# Designing a nanobody against a Saccharibacillus DUF2922 domain-containing protein

Target sequence: MRTIHIRILYDNGIEKDYAFDSSEELTPAEMEIAIRELKEAYVIPAFRGENTESVGCLTFESEGRDISINLAKVAEVAFSIR

Starting nanobody, numbered sequentially: QVQLVESGGGVVQPGRSLRLSCAASGFTSRYWDMGWYRQAPGKQRELVASISGSDGSTNYADSVKGRFTISRDNSKNTMYLQMNSLKPEDTAVYYCATDFRMGNLRWDHQHWGQGTQVTVSS

Predicted structure:
Amino acid sequence: MRTIHIRILYDNGIEKDYAFDSSEELTPAEMEIAIRELKEAYVIPAFRGENTESVGCLTFESEGRDISINLAKVAEVAFSIR
Amino acid sequence: QVQLVESGGGVVQPGRSLRLSCAASGFTSRYWDMGWYRQAPGKQRELVASISGSDGSTNYADSVKGRFTISRDNSKNTMYLQMNSLKPEDTAVYYCATDFRMGNLRWDHQHWGQGTQVTVSS
């Protein structure tokens, strides 16, 4: 089990750090590949303004709460594995 | 960049078979669920079959159970739909789609192919 930390810096300067447990039997290398693919498929295009008609949300569970992040108000998304 | 390209559509008589292919690129890991959807003229797009990236589990619309089989060849990053015993009501444009899912972490937006036409008529 690995914990993924998702750090969000909002356009207004507010900063949040979320912890997500994968619950999957993933190696660190597999997690790094998955995170890279997520960023290349969704995050980077969104920041470049390559969004489709509807804006997608990153969704995960953190500390018993269901979290959804709309990238339209986000300046930075950072992932780390601990 | 995620790209999905469908192939294998065509015109066939009722009772015949077709096999659709969806060639995927832009991802290699198992964190991408894939599925086939179809849209008949004047109708909403509907799920036909899906296959989980994580464990390979499948799900089928009731209207196709027992006739259609979804499968995935990870070495070719290609998904297939074997369509047997085709009926006129299976006539539609068939789309492949994929979305990212790692446990409960997911994106709520899918990537879509351009579609392939399947026509079943006598």
């Amino acid at each position: 089990m690995r914990t993924i930390h998702i750090r969000i810096l909002y356009d207004n300067g507010i900063e949040k750090d979320y912890a997500f447990d994968s619950s999957e039997e993933l190696t660190p290398a597999e997690m790094e590949i998955a995170i890279r693919e997520l960023k290349e498929a969704y995050v980077i295009p969104a920041f470049r303004g390559e969004n489709t008609e509807s804006v997608g949300c990153l969704t995960f569970e953190s500390e018993g709460r269901d979290i959804s992040i709309n990238l339209a108000k986000v300046a930075e998304v950072a992932f780390s594995i601990r | 960049q995620v790209q999905l390209v469908e192939s294998g559509g065509g015109v066939v008589q009722p009772g015949r078979s077709l096999r659709l292919s969806c060639a995927a690129s832009g991802f290699t890991s198992r964190y991408w669920d894939m599925g086939w959807y179809r849209q008949a003229p004047g109708k909403q797009r509907e799920l036909v079959a899906s296959i989980s990236g994580s464990d390979g589990s499948t799900n089928y619309a009731d209207s196709v159970k027992g006739r259609f089989t979804i499968s995935r060849d990870n070495s070719k990053n290609t998904m297939y739909l074997q369509m047997n015993s085709l009926k006129p009501e299976d006539t539609a444009v068939y789309y492949c789609a994929t979305d990212f899912r790692m446990g409960n972490l997911r994106w709520d937006h899918q990537h879509w192919g351009q579609g392939t036409q399947v026509t079943v008529s006598s």

All structures and binding outcomes here are computed predictions, not measurements.

## Candidate 1

Problem: Does Tyr31→Trp compromise predicted binding relative to the starting baseline?

Solution: No, it roughly matches it. Either ring at this CDR1 position rests against target Leu26 and Ala34, so the larger one finds no new partner.

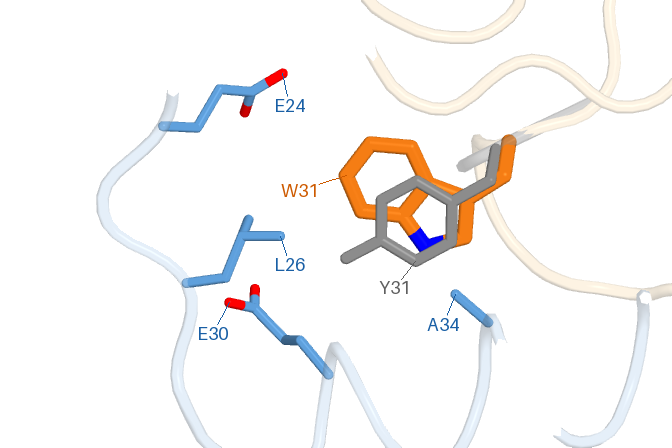
Tyr31→Trp near target Leu26 and Ala34, with the old side chain gray, the new one orange and target residues blue. The close-ups each come from a single predicted structure, whose polar contacts are dashed; the text goes by what most predictions agree on, which may be fewer bonds.

## Candidate 2

Problem: Is predicted binding worse or better with His109→Lys?

Solution: Better, and this becomes the baseline. In CDR3, lysine keeps the backbone hydrogen bond to target Tyr42 but packs against target Ser54 instead, also bonding to its backbone. A longer, flexible side chain probably helps it reach that loop.

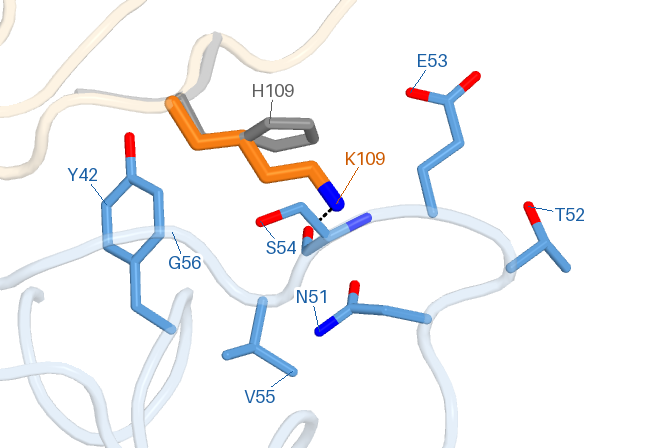
His109→Lys near target Tyr42 and Ser54.

## Candidate 3

Problem: Is Arg106→His a predicted upgrade over the baseline?

Solution: No, it is a sideways move. Both CDR3 residues lie against target Thr59 and form a backbone-to-backbone hydrogen bond with it, which needs no particular side chain.

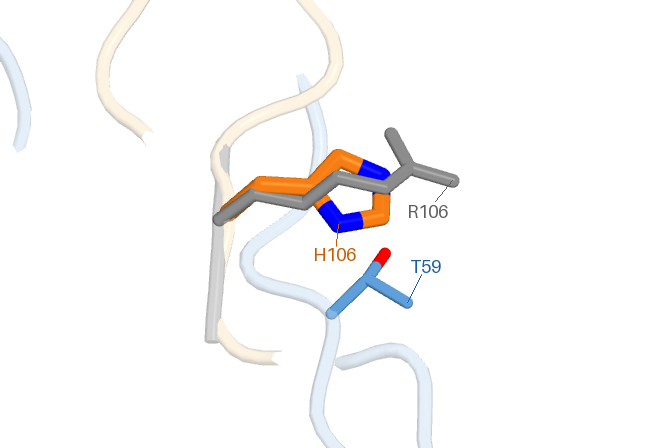
Arg106→His beside target Thr59.

## Candidate 4

Problem: Would you expect to regret ordering Phe100→Lys + Asn104→Met + Lys109→Tyr?

Solution: Probably; predicted binding is far worse. No reliable bound structure emerges. In the baseline, CDR3's Phe100 sits against target Ala34, Leu38 and Tyr42. Burying a charge there is plausibly costly, although the three changes cannot be separated.

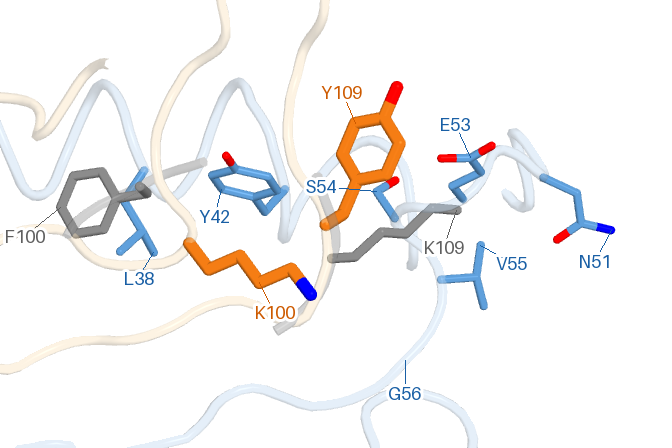
Phe100→Lys + Lys109→Tyr, with target Leu38, Tyr42 and Ser54.

## Candidate 5

Problem: State how Leu105→Trp alters the modelled interaction.

Solution: It is diminished. This CDR3 leucine fits against target Phe20, Leu58 and Phe60. Tryptophan reaches target Ile4, Ile6 and Ala19 but leaves Leu58, while binder Arg106 and Trp107 also lose contacts. Its bulk may unsettle the loop.

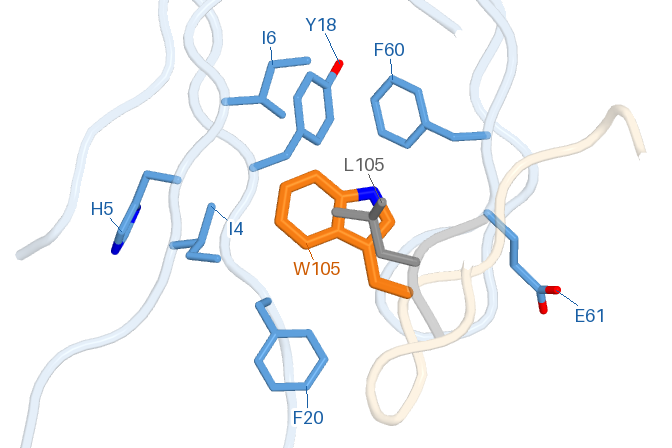
Leu105→Trp among target Ile4, Ile6, Phe20 and Phe60.

## Candidate 6

Problem: What is the net effect of Arg30→Tyr + Tyr31→Trp + Leu105→Gly?

Solution: A large loss in predicted binding. Tyr30 meets target Leu26 and Trp31 hydrogen-bonds to target Glu37, but glycine has no side chain to cover target Phe20, Leu58 and Phe60. That gap is the likeliest cause, though it is not tested alone.

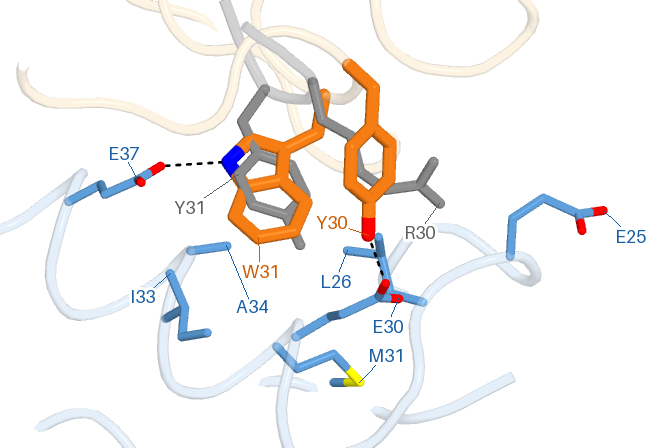
Arg30→Tyr + Tyr31→Trp near target Leu26 and Glu37.

## Candidate 7

Problem: Does Tyr31→His + Asn104→Asp + Arg106→Asn compromise predicted binding?

Solution: No, it about matches the baseline. His31 gains a hydrogen bond to target Glu24, while Asp104 puts a negative charge beside target Glu61, so gain and repulsion may cancel. Asn106 preserves the backbone bond to target Thr59.

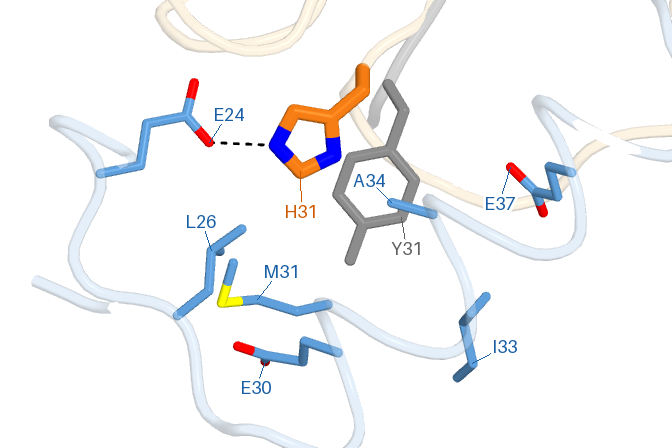
Tyr31→His near target Glu24, Leu26 and Ala34.

## Candidate 8

Problem: Is predicted binding worse or better with Thr28→Asn + Arg30→Asn + Phe100→Val?

Solution: Far worse. The binder cannot be placed reliably, so only the old contacts offer clues. Thr28 hydrogen-bonds to target Glu37, and Phe100 covers a hydrophobic helix surface that valine may be too small to span.

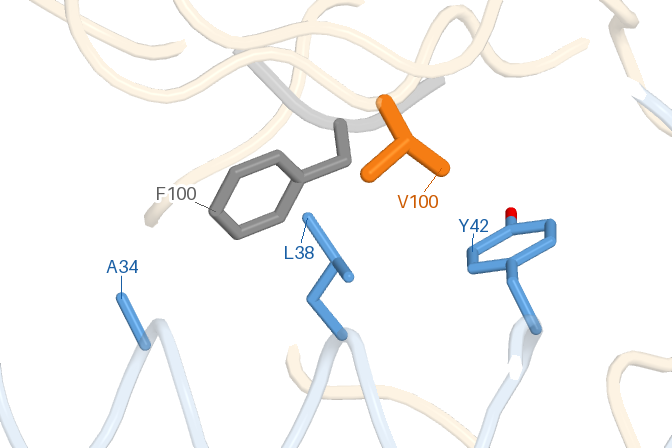
Phe100→Val, with target Ala34, Leu38 and Tyr42.

## Candidate 9

Problem: Is Lys109→Glu an upgrade for predicted binding?

Solution: No, it is a sideways move. Glutamate still touches target Ser54, suggesting that reaching this loop matters more than charge. Elsewhere, binder Arg106 gains a salt bridge to target Asp66, while binder Phe100 loses its hold on target Tyr42.

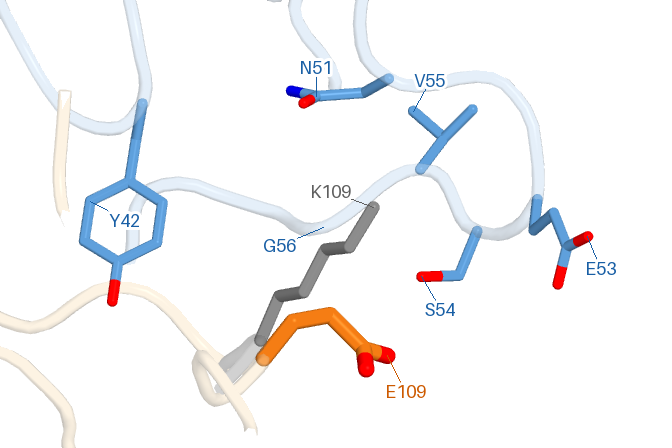
Lys109→Glu near target Tyr42, Ser54 and Gly56.

## Candidate 10

Problem: Would you expect to regret ordering Tyr31→Phe + Trp107→Val + Lys109→Tyr?

Solution: No, predicted binding improves, and all three changes enter the baseline. Phe31 keeps tyrosine's contacts. Val107 covers less than tryptophan but retains target Tyr42, Gly56 and Leu58. Tyr109 lies against target Tyr42 and Ser54 and hydrogen-bonds to Asn51. No single change can take the credit.

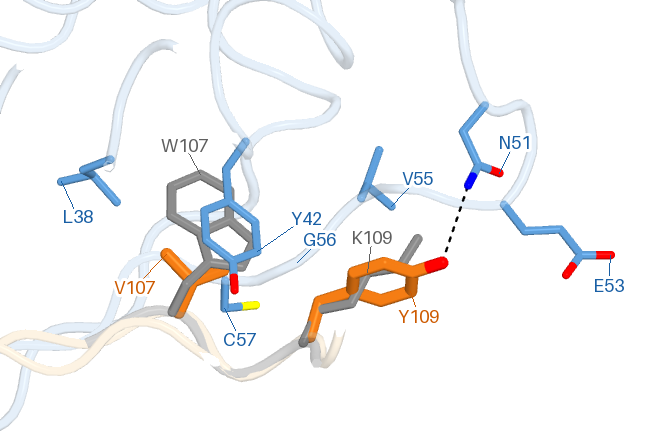
Trp107→Val + Lys109→Tyr near target Tyr42, Asn51 and Gly56.

## Candidate 11

Problem: State how Ser29→Asn + Phe31→Val + Tyr109→Phe alters the modelled interaction.

Solution: It is essentially unaltered. Position 29 loses its hydrogen bonds to target Glu37, and position 109 its bond to target Asn51, so these appear dispensable here. Val31 still reaches target Leu26 and Ala34.

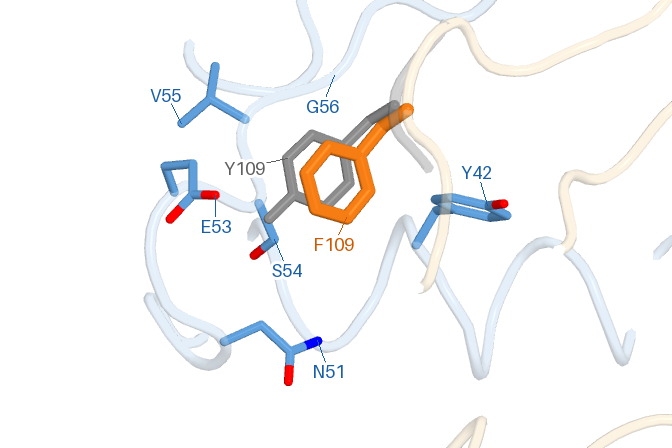
Tyr109→Phe near target Tyr42, Asn51 and Ser54.

## Candidate 12

Problem: What is the net effect of Phe100→Ile + Arg106→Ile + Tyr109→Val?

Solution: A large loss in predicted binding. Ile100 gives up contact with target Ala34 and the backbone bond to Tyr42, and Val109 falls short of target Ser54. Ile106 keeps its backbone bond, so the smaller side chains at 100 and 109 are the likelier causes.

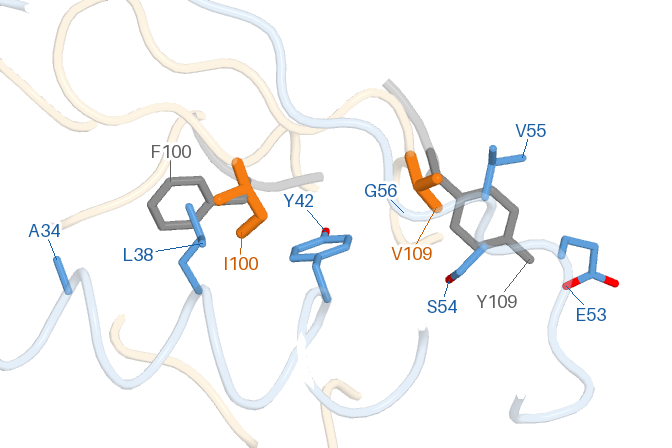
Phe100→Ile + Tyr109→Val, with target Ala34, Tyr42 and Ser54.

## Candidate 13

Problem: Does Asn104→Arg + Tyr109→Lys + Gln110→Pro compromise predicted binding?

Solution: No, it is an improvement and becomes the baseline. Where asparagine only grazes the target, Arg104 forms salt bridges with target Glu61 and Asp66. Lys109 lies along target Ser54, Val55 and Gly56, and Pro110 makes little contact. Charge pairing plausibly helps, though it is not isolated.

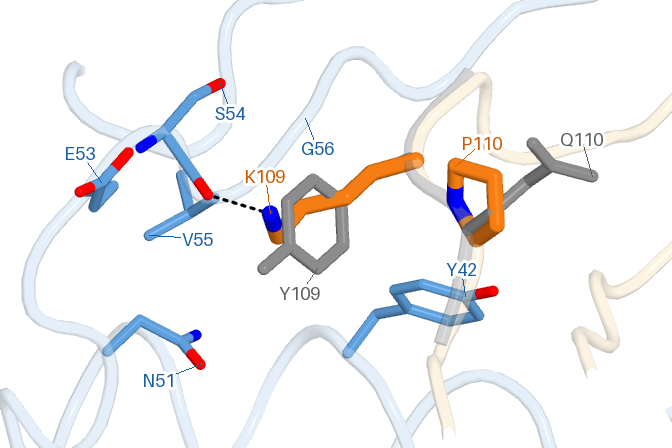
Tyr109→Lys + Gln110→Pro near target Tyr42, Ser54 and Val55.

## Candidate 14

Problem: Is predicted binding worse or better with Arg106→Asp?

Solution: Neither; it is about unchanged. Packing against target Thr59 disappears, but the backbone bond survives the charge reversal, again suggesting that the main chain does the work.

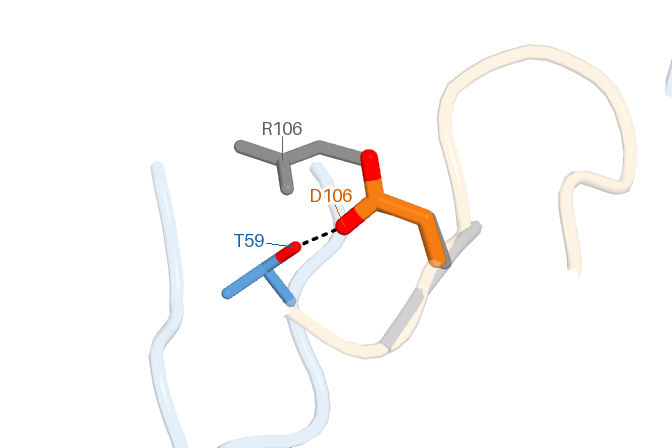
Arg106→Asp beside target Thr59.

## Candidate 15

Problem: Is Leu105→Ile a predicted upgrade over the baseline?

Solution: No, it is a downgrade. Isoleucine keeps target Phe20 but loses Leu58 and Phe60. The two side chains are isomers, so shape probably matters: isoleucine branches closer to the backbone.

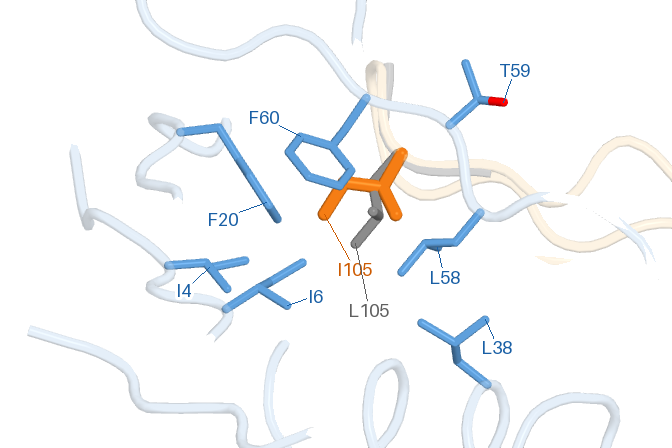
Leu105→Ile near target Phe20, Leu58 and Phe60.

## Candidate 16

Problem: Would you expect to regret ordering Asp99→Trp + Arg106→His + Lys109→Leu?

Solution: Not really; predicted binding is about the same. In CDR3, Trp99 only brushes target Tyr42, as aspartate does, and His106 preserves arginine's contacts. Leu109 covers the same target loop as lysine without bonding to Ser54, suggesting that packing suffices.

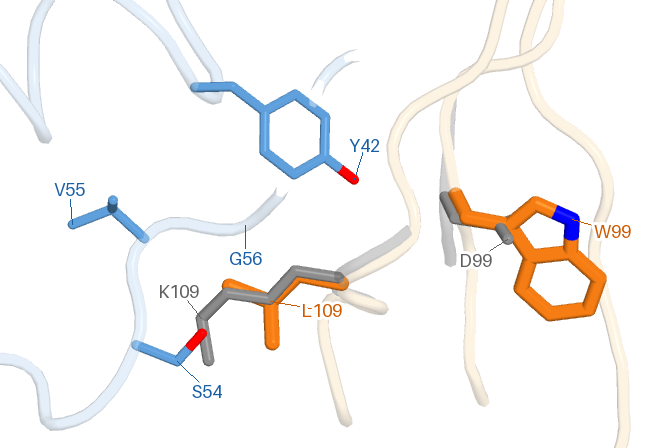
Asp99→Trp + Lys109→Leu near target Tyr42, Ser54 and Val55.

## Candidate 17

Problem: What is the net effect of Leu105→Phe + Val107→Trp + Asp108→Met?

Solution: A large loss in predicted binding. Met108 keeps its backbone pairing with target Cys57 but loses aspartate's side-chain hydrogen bond and packing there. Both aromatic residues add contacts, yet may crowd the loop. The contacts do not settle the cause.

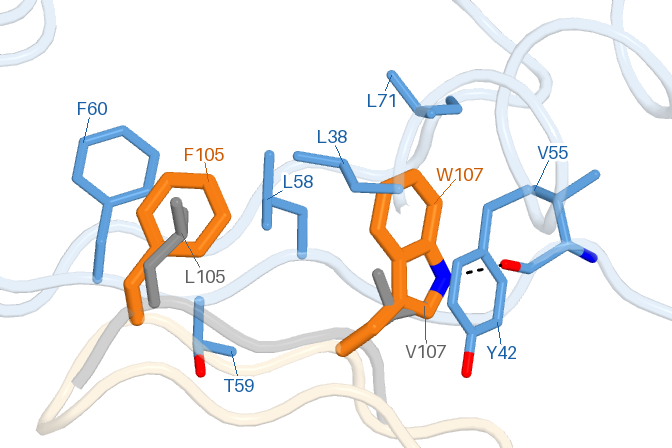
Leu105→Phe + Val107→Trp near target Leu38, Leu58 and Phe60.

## The final design

Candidate 13 is the best overall, with far better predicted binding than the start. It carries Tyr31→Phe + Asn104→Arg + Trp107→Val + His109→Lys + Gln110→Pro.

Final sequence: QVQLVESGGGVVQPGRSLRLSCAASGFTSRFWDMGWYRQAPGKQRELVASISGSDGSTNYADSVKGRFTISRDNSKNTMYLQMNSLKPEDTAVYYCATDFRMGRLRVDKPHWGQGTQVTVSS

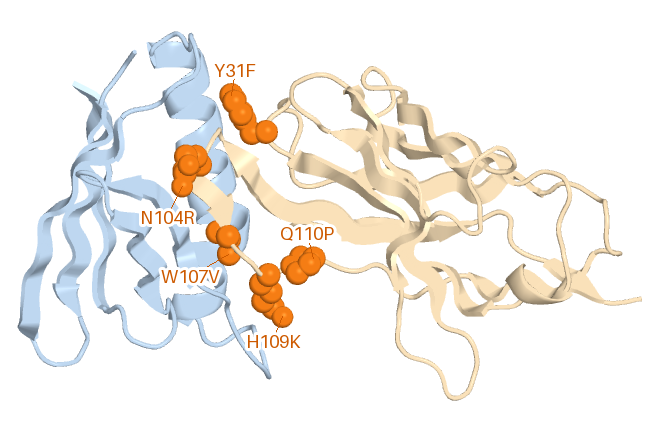
The final complex, with the target pale blue, the binder pale orange and side chains that differ from the start as orange spheres.

## What this target wants

The predictions favor a CDR3 that pairs its backbone with the target strand, binder 106 with Thr59 and binder 108 with Cys57, and supplies well-fitted hydrophobic side chains. Leucine at 105 is the best supported, fitting target Phe20, Leu58 and Phe60. Binder Phe100 against the helix and Asp108 also look worth keeping, although they are only replaced alongside other changes. Valine suffices at 107.

Around this core, the predictions favor a side chain at 109 that reaches target Ser54, whatever its charge, and probably arginine at 104 facing target Glu61 and Asp66. In CDR1, Trp32 contacts target Glu37, Ala41 and Tyr42 but is never varied. Binder positions 31 and 106 tolerate varied side chains.

The predictions argue against enlarging, removing or rebranching the side chain at 105, and more tentatively against a smaller or charged residue at 100.